User: The target is a bacterial class I SAM-dependent methyltransferase: MIKTNIKGIDLVFETSKSLFSPRAVDLGTLSMLSLVEFGENEKVLDLGCGYGVVGILAAKIVGEENVVMLDIDGEAVKLAQKNALLNGVPGVKVIKSDGFANLDDKDFTLILSNPPYHTDFSVAKNFIEKGFNRLCTGGRMYLVTKRKKWYKNKFIAIFGGVQIWEINGYFVFMSIKISSTYAKVEKDKRRK
The starting design is a 92-residue minibinder: MSDREQVIKLAKEAGKTEDEIRSIKRILDAPGLDEGYRKYVGAMLLRLMIRQERQKPEIDEKVLKKMKKLLRRIERELEEMGKGFEFVPRDD

The two are predicted to dock like this:
Amino acid sequence: MIKTNIKGIDLVFETSKSLFSPRAVDLGTLSMLSLVEFGENEKVLDLGCGYGVVGILAAKIVGEENVVMLDIDGEAVKLAQKNALLNGVPGVKVIKSDGFANLDDKDFTLILSNPPYHTDFSVAKNFIEKGFNRLCTGGRMYLVTKRKKWYKNKFIAIFGGVQIWEINGYFVFMSIKISSTYAKVEKDKRRK
Amino acid sequence: MSDREQVIKLAKEAGKTEDEIRSIKRILDAPGLDEGYRKYVGAMLLRLMIRQERQKPEIDEKVLKKMKKLLRRIERELEEMGKGFEFVPRDD
């Protein structure tokens, strides 16, 4: 069991029963969360929620009815649901989904993701493109990873710009949706 | 008057709907943007509004001129700030 304080909020998490279970919150996750600013009237997606740190913290801040959490791993979903109960946000929506395949919710104001280190770029591409489509205008997407060049270029192509922090050996990316269409498509329209 | 206020005022003068103004405010007021990225966002909104004005059957030349003037000022300020964030316009 992990006990931690993030953004002044005390949280408790159960992890898997494996001998190799994490004994602390992932440093990439903490690095991303240190940079996220929650505004008023947020609708939050935790994309690849794991055992629930990001989504449960968000639920404590913005209200459990305003957060959706998803993961492809059914055991992660069950553990995240248990952790949501342990932290007093049992009503948070936790979905088993391969990326956006089973998600009906849209018009998110904030999407947060810490994909696994070895995530294939085709999966990462799907996360960024489909994440853009599920954001309202003015919504932002944050993503943390150890890889810089591909993610930087992808965020710029889709959102038109990206803010990047290098922190604790990770890169944290944030982009805001300004237009209803991908930035690369908007550039083509201007040229035509 | 702040850049935010000027962009919103010009959007209203350009005849944007209440829903469009609400979207522009949400973009301009988004949490977590540093000063440079926030200025970049203002510039991009102006570029979109200029393009939309040029596509009208009857162009409001006064509003268009005001939008272009503000855009030039914001772009100049962006160049002076240096980059604490990365955006690269994808110009072909």
């Amino acid at each position: 069991m992990i006990k931690t304080n993030i953004k002044g909020i005390d949280l408790v998490f159960e992890t898997s029963k494996s001998l190799f279970s994490p004994r602390a919150v992932d440093l990439g996750t903490l690095s991303m969360l240190s940079l996220v600013e929650f505004g008023e009237n947020e609708k939050v997606l935790d994309l690849g929620c794991g055992y629930g740190v990001v989504g449960i913290l968000a639920a404590k801040i913005v209200g459990e009815e305003n957060v959706v959490m998803l993961d492809i791993d059914g055991e992660a979903v069950k553990l995240a649901q248990k952790n949501a109960l342990l932290n007093g946000v049992p009503g948070v929506k936790v979905i088993k989904s391969d990326g956006f395949a089973n998600l009906d919710d849209k018009d998110f104001t904030l999407i947060l993701s810490n994909p696994p280190y070895h995530t294939d770029f085709s999966v990462a591409k799907n996360f960024i493109e489909k994440g853009f489509n599920r954001l309202c205008t003015g919504g932002r997407m944050y993503l943390v990873t150890k890889r810089k060049k591909w993610y930087k270029n992808k965020f710029i192509a889709i959102f038109g710009g990206v803010q990047i922090w290098e922190i604790n050996g990770y890169f944290v990316f944030m982009s805001i949706k300004i237009s209803s269409t991908y930035a690369k498509v908007e550039k083509d329209k201007r040229r035509k | 008057m702040s850049d935010r206020e000027q962009v919103i005022k010009l959007a209203k003068e350009a005849g944007k709907t209440e829903d469009e103004i609400r979207s522009i405010k949400r973009i301009l007021d988004a949490p977590g943007l540093d000063e440079g990225y926030r200025k970049y966002v203002g510039a991009m909104l102006l570029r979109l509004m200029i393009r939309q004005e040029r596509q009208k059957p009857e162009i409001d030349e006064k509003v268009l001129k005001k939008m272009k003037k503000l855009l030039r000022r914001i772009e100049r300020e962006l160049e002076e700030m240096g980059k604490g964030f990365e955006f690269v316009p994808r110009d072909d």
How does it sit?

Model: Its second and third helices gather around target Ile178, with binder Tyr37 lying across target Gln163, Met174 and Ile176. Between these helices, binder Pro31 reaches target Arg140. In the binder's tail, Glu86 pairs backbones with target Val162 and forms a salt bridge to target Lys152. All structures and outcomes here are computed, not measured.

User: What about tyrosine in place of Pro31 and phenylalanine in place of Val41 on the binder?

Model: Pro31 touches target Glu37 and Arg140, and Val41 meets target Ile178. This step is predicted to impair binding greatly. No reliable pose emerges, so crowding by the rings is only a guess. The start remains the incumbent, the best design so far.

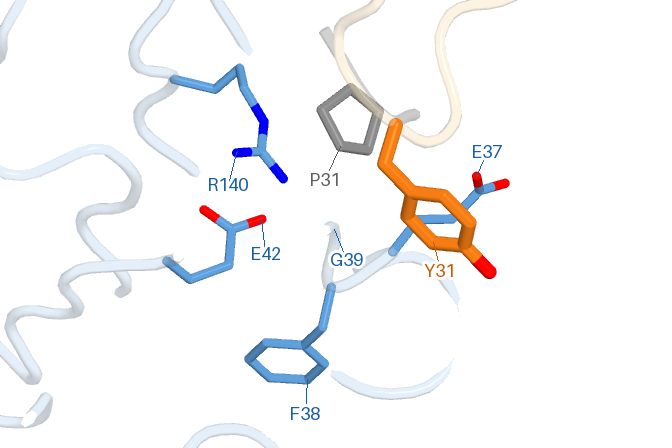
Tyrosine (orange) in place of Pro31 (gray), overlaid on the earlier pose near target Glu37 and Arg140 (blue). Only one of the repeated predictions is pictured each time, with dashes for its possible hydrogen bonds; the discussion ignores those that don't recur across predictions.

User: And isoleucine in place of Tyr37, with leucine in place of Glu86?

Model: Tyr37 hydrogen-bonds to the backbone of target Gly161 and Ile176, while Glu86 holds target Lys152 and Val162. The pair is predicted to impair binding severely. Ile37 touches only target Gln163 and Leu86 has no lasting contact, suggesting that two anchors loosen at once.

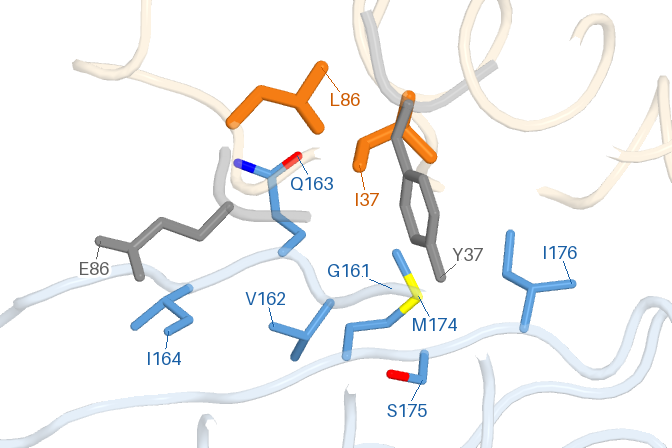
Isoleucine in place of Tyr37 and leucine in place of Glu86, with target Val162, Gln163 and Ile176.

User: Valine in place of Ile27 and glutamine in place of Tyr37?

Model: Ile27 rests on target Thr137, Gly138 and Ile178; Tyr37 spans the target's strands. These changes are predicted to improve binding, and both carry forward. Val27 keeps the same partners, while Gln37 hydrogen-bonds to target Gln163 and touches Met174. The pose shifts, and binder Tyr40 gains a hydrogen bond to the backbone of target Gly161. The new polar contacts may help, though neither change is tested alone.

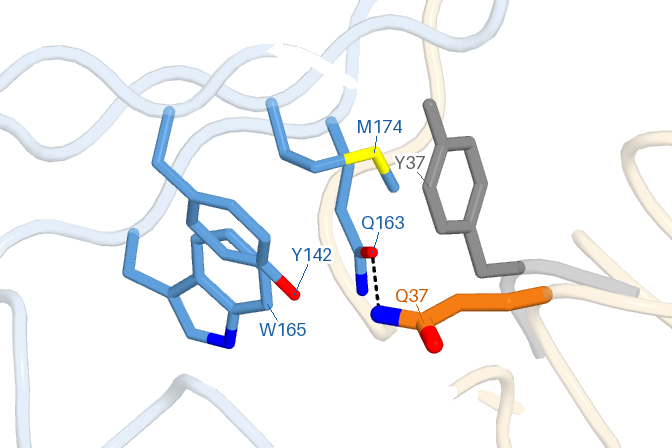
Glutamine in place of Tyr37 near target Gln163 and Met174, with the old binder overlaid on the new pose.

User: Histidine in place of Arg51 and valine in place of Lys83?

Model: In the new incumbent, Arg51 touches target Glu186, and Lys83's backbone bonds to target Gln163. The step is predicted to impair binding. Val83 keeps that bond, but His51 has no steady partner, perhaps because it is shorter and mostly uncharged.

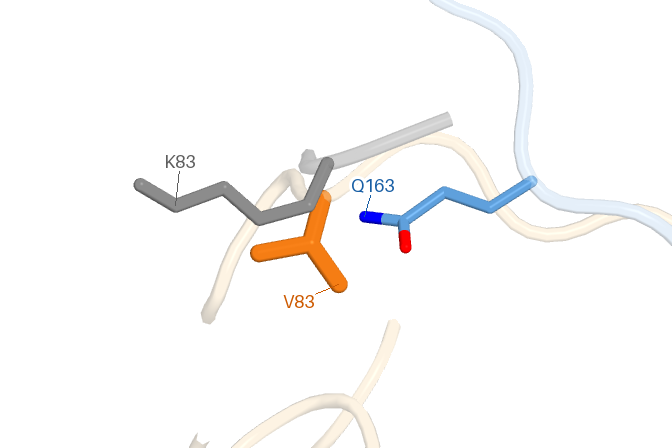
Valine in place of Lys83, beside target Gln163.

User: What of asparagine in place of Lys83 and methionine in place of Phe87?

Model: Lys83 bonds to target Gln163, and Phe87 grazes target Ile156, Gly160 and Gly161. Predicted binding is about the same, so the incumbent stays. Asn83 retains the backbone bond and Met87 remains peripheral, which may explain the tolerance.

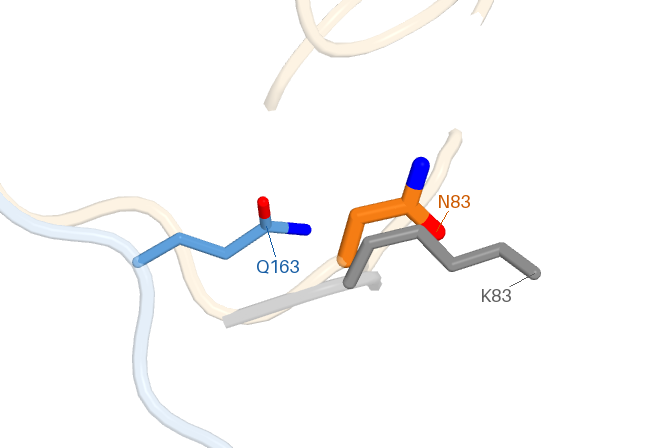
Asparagine in place of Lys83, beside target Gln163.

User: Leucine in place of Met44 and leucine in place of Phe85?

Model: Met44 lies against target Ile178, and Phe85 against target Gln163. Together the changes are predicted to impair binding sharply. Both leucines keep those partners, although binder Lys83 loses its bond to target Gln163. The contacts hardly explain so large a drop.

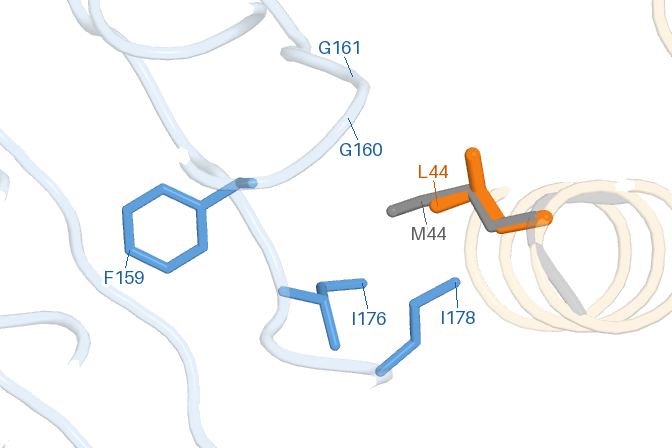
Leucine in place of Met44, near target Ile176 and Ile178.

User: Tyrosine in place of Pro31, now with asparagine in place of Gln37?

Model: Pro31 touches target Gly39 and Glu42, its backbone bonding to target Arg140; Gln37 engages target Gln163 and Met174. This too is predicted to impair binding greatly. Asn37 preserves glutamine's contacts, but Tyr31 settles on target Phe38 and Gly39 without the Arg140 bond, making the loop the likelier cause.

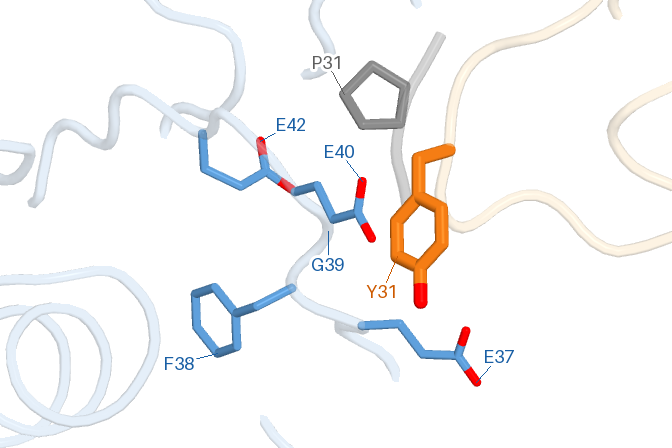
Tyrosine in place of Pro31, near target Phe38, Gly39 and Glu42.

User: Phenylalanine in place of Gln37 and proline in place of Arg51?

Model: Gln37 bonds to target Gln163, and Arg51 meets target Glu186. The combination is predicted to impair binding. Phe37 spreads across the target's strands, but its ring cannot supply that hydrogen bond, and the pose shifts. Pro51 loses steady contact and may distort its helix, so either change could be responsible.

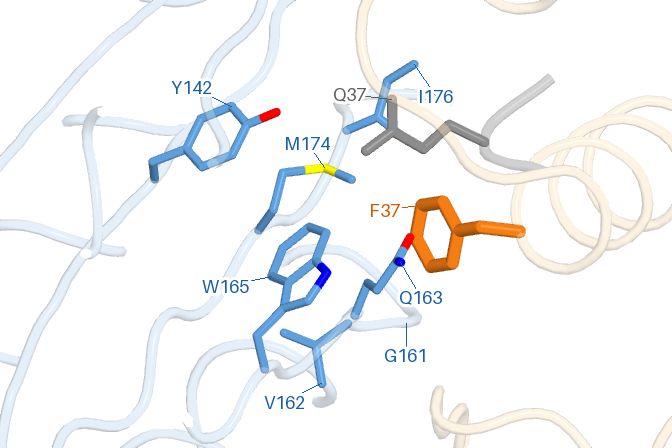
Phenylalanine in place of Gln37, with target Gln163, Met174 and Ile176.

User: How about isoleucine in place of Gln37 and isoleucine in place of Gly84?

Model: Gln37 bonds to target Gln163, while Gly84 pairs backbones with target Ile164. These are predicted to impair binding severely. Ile37 touches target Gln163, Trp165 and Met174 without a hydrogen bond, and Ile84 loses the pairing. Nonpolar bulk seems a poor substitute for those bonds.

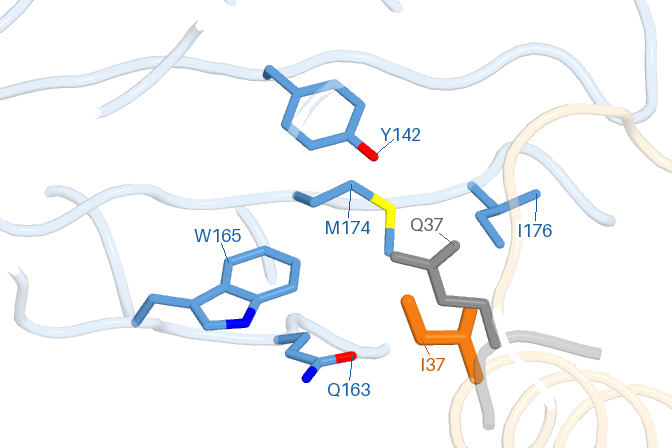
Isoleucine in place of Gln37, with target Gln163, Trp165 and Met174.

User: Threonine in place of Ser23 and lysine in place of Arg51?

Model: Ser23 brushes target Thr137, and Arg51 touches target Glu186. Binding is predicted to be essentially unchanged, and neither change is kept. Thr23 rests against target Thr137, while Lys51 only skims target Ala183. Keeping the positive charge, as histidine and proline largely or wholly fail to do, may be enough.

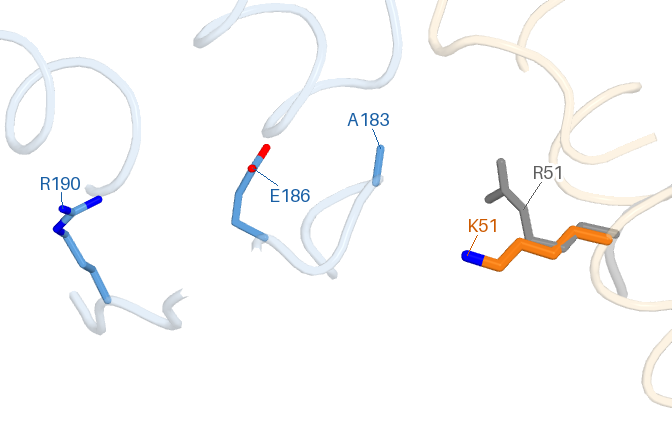
Lysine in place of Arg51, near target Ala183 and Glu186.

User: Glutamate in place of Gly32 and valine in place of Gly84?

Model: Gly32 sits loosely by target Glu42 and Arg140; Gly84 pairs with target Ile164. The step is predicted to impair binding heavily. Val84 keeps the pairing. Glu32 forms a salt bridge with target Arg140 but approaches the like-charged Glu42. Repulsion, or strain from replacing either glycine, may outweigh the bridge.

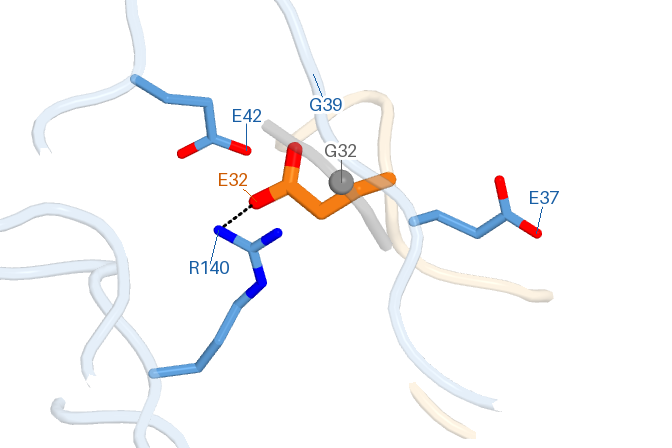
Glutamate in place of Gly32, near target Glu42 and Arg140.

User: Alanine in place of Val41 and proline in place of Val88?

Model: Val41 touches target Ile176, and Val88 pairs backbones with target Gly160. This pair is predicted to improve binding and joins the incumbent. Ala41 makes little contact, Pro88 trades the backbone bond for packing against target Ile156, and binder Leu48 gains contact with target Glu186. A smaller side chain may let the helix settle, or proline may steady the tail.

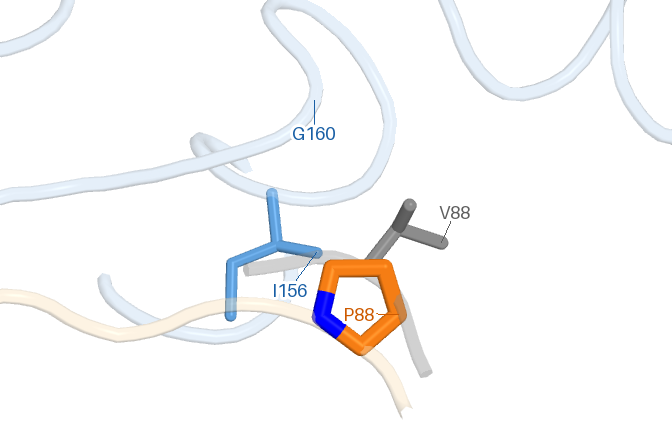
Proline in place of Val88, with target Ile156 and Gly160.

User: Leucine in place of Ala41 and glutamine in place of Phe85?

Model: Ala41 grazes target Ile176 and Ile178, while Phe85 covers target Gln163. The changes are predicted to impair binding greatly. Leu41 reaches target Ile176, but Gln85 finds no stable partner, and binder Gln37 loses its bond to target Gln163. Bulk under the helix and loss of the ring are both plausible causes.

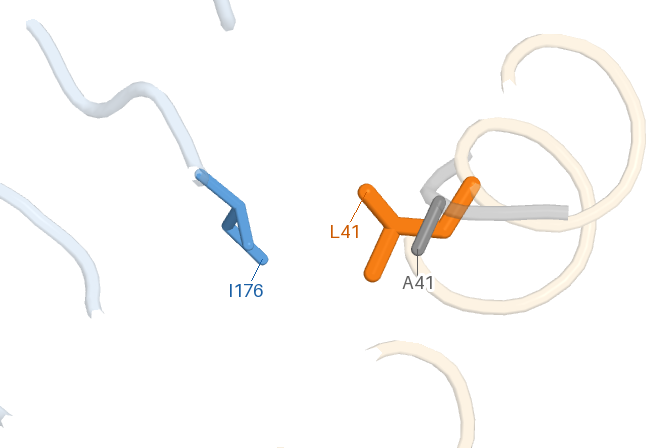
Leucine in place of Ala41, beside target Ile176.

User: And histidine in place of Pro31, with serine in place of Gly84?

Model: Their backbones bond to target Arg140 and Ile164, respectively. Replacing both is predicted to impair binding. Ser84 keeps its bond, whereas His31 touches target Gly39 and Glu40 and loses Arg140. As with tyrosine, this suggests that proline shapes the loop for that bond.

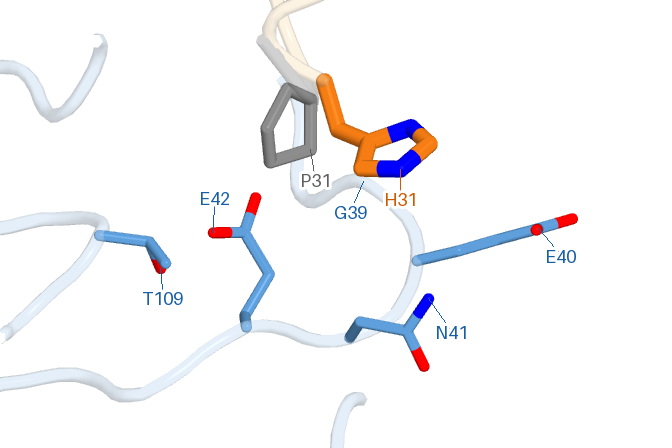
Histidine in place of Pro31, near target Gly39 and Glu40.

User: Methionine in place of Ser23 and arginine in place of Glu86?

Model: Ser23 brushes target Thr137; Glu86 bridges to target Lys152 and pairs with target Val162. Predicted binding holds about level, and the incumbent stands. Met23 leans on target Thr137. Arg86 keeps the backbone pairing despite the nearby positive charges of target Lys148 and Lys152, so the pairing may matter more than the salt bridge.

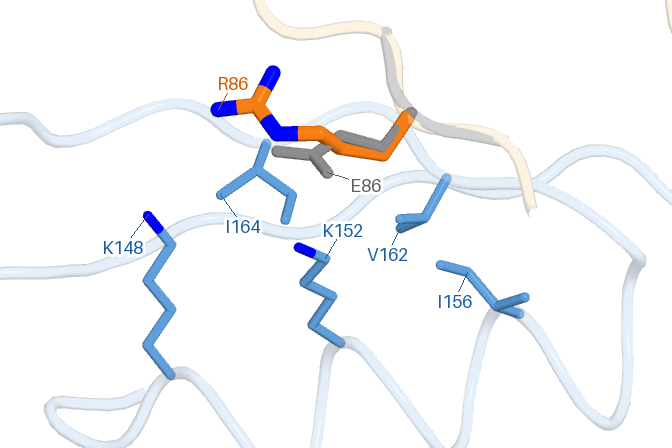
Arginine in place of Glu86, with target Lys148, Lys152 and Val162.

User: Which design ranks best overall?

Model: The one carrying Val27, Gln37, Ala41 and Pro88, which together are predicted to improve binding greatly over the start: MSDREQVIKLAKEAGKTEDEIRSIKRVLDAPGLDEGQRKYAGAMLLRLMIRQERQKPEIDEKVLKKMKKLLRRIERELEEMGKGFEFPPRDD

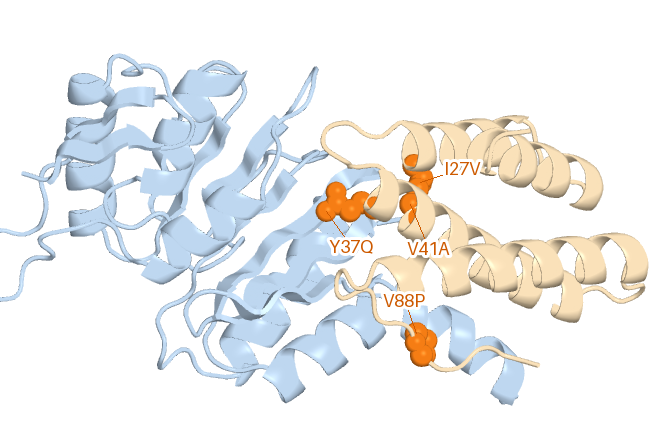
The final complex, with the target pale blue, the binder pale orange and side chains that differ from the start as orange spheres.

User: What does this target want from a binder?

Model: Since the changes come in pairs, preferences at single positions are inferences. The predictions favor nonpolar side chains around target Ile178, supplied by binder Val27, Met44, Leu45 and Leu48, with a small residue at binder position 41. Nearby, they favor hydrogen bonds from binder Gln37 to target Gln163, and from binder Tyr40 to the backbone of target Gly161 and Val162.

In the binder's loop, they favor Pro31 and Gly32 facing target Arg140. In its tail, they favor backbone bonds from positions 83, 84 and 86, with glycine at 84, plus Phe85 on target Gln163 and Pro88 on target Ile156. Binder positions 23, 83, 86 and 87 tolerate some variation, and 51 accepts arginine or lysine.

The predictions disfavor binders with aromatic residues at 31, nonpolar ones at 37, bulk at 41, an acid at 32, or replacements for Gly84 or Phe85. Even leucine at 44 appears only in a pair predicted to impair binding sharply.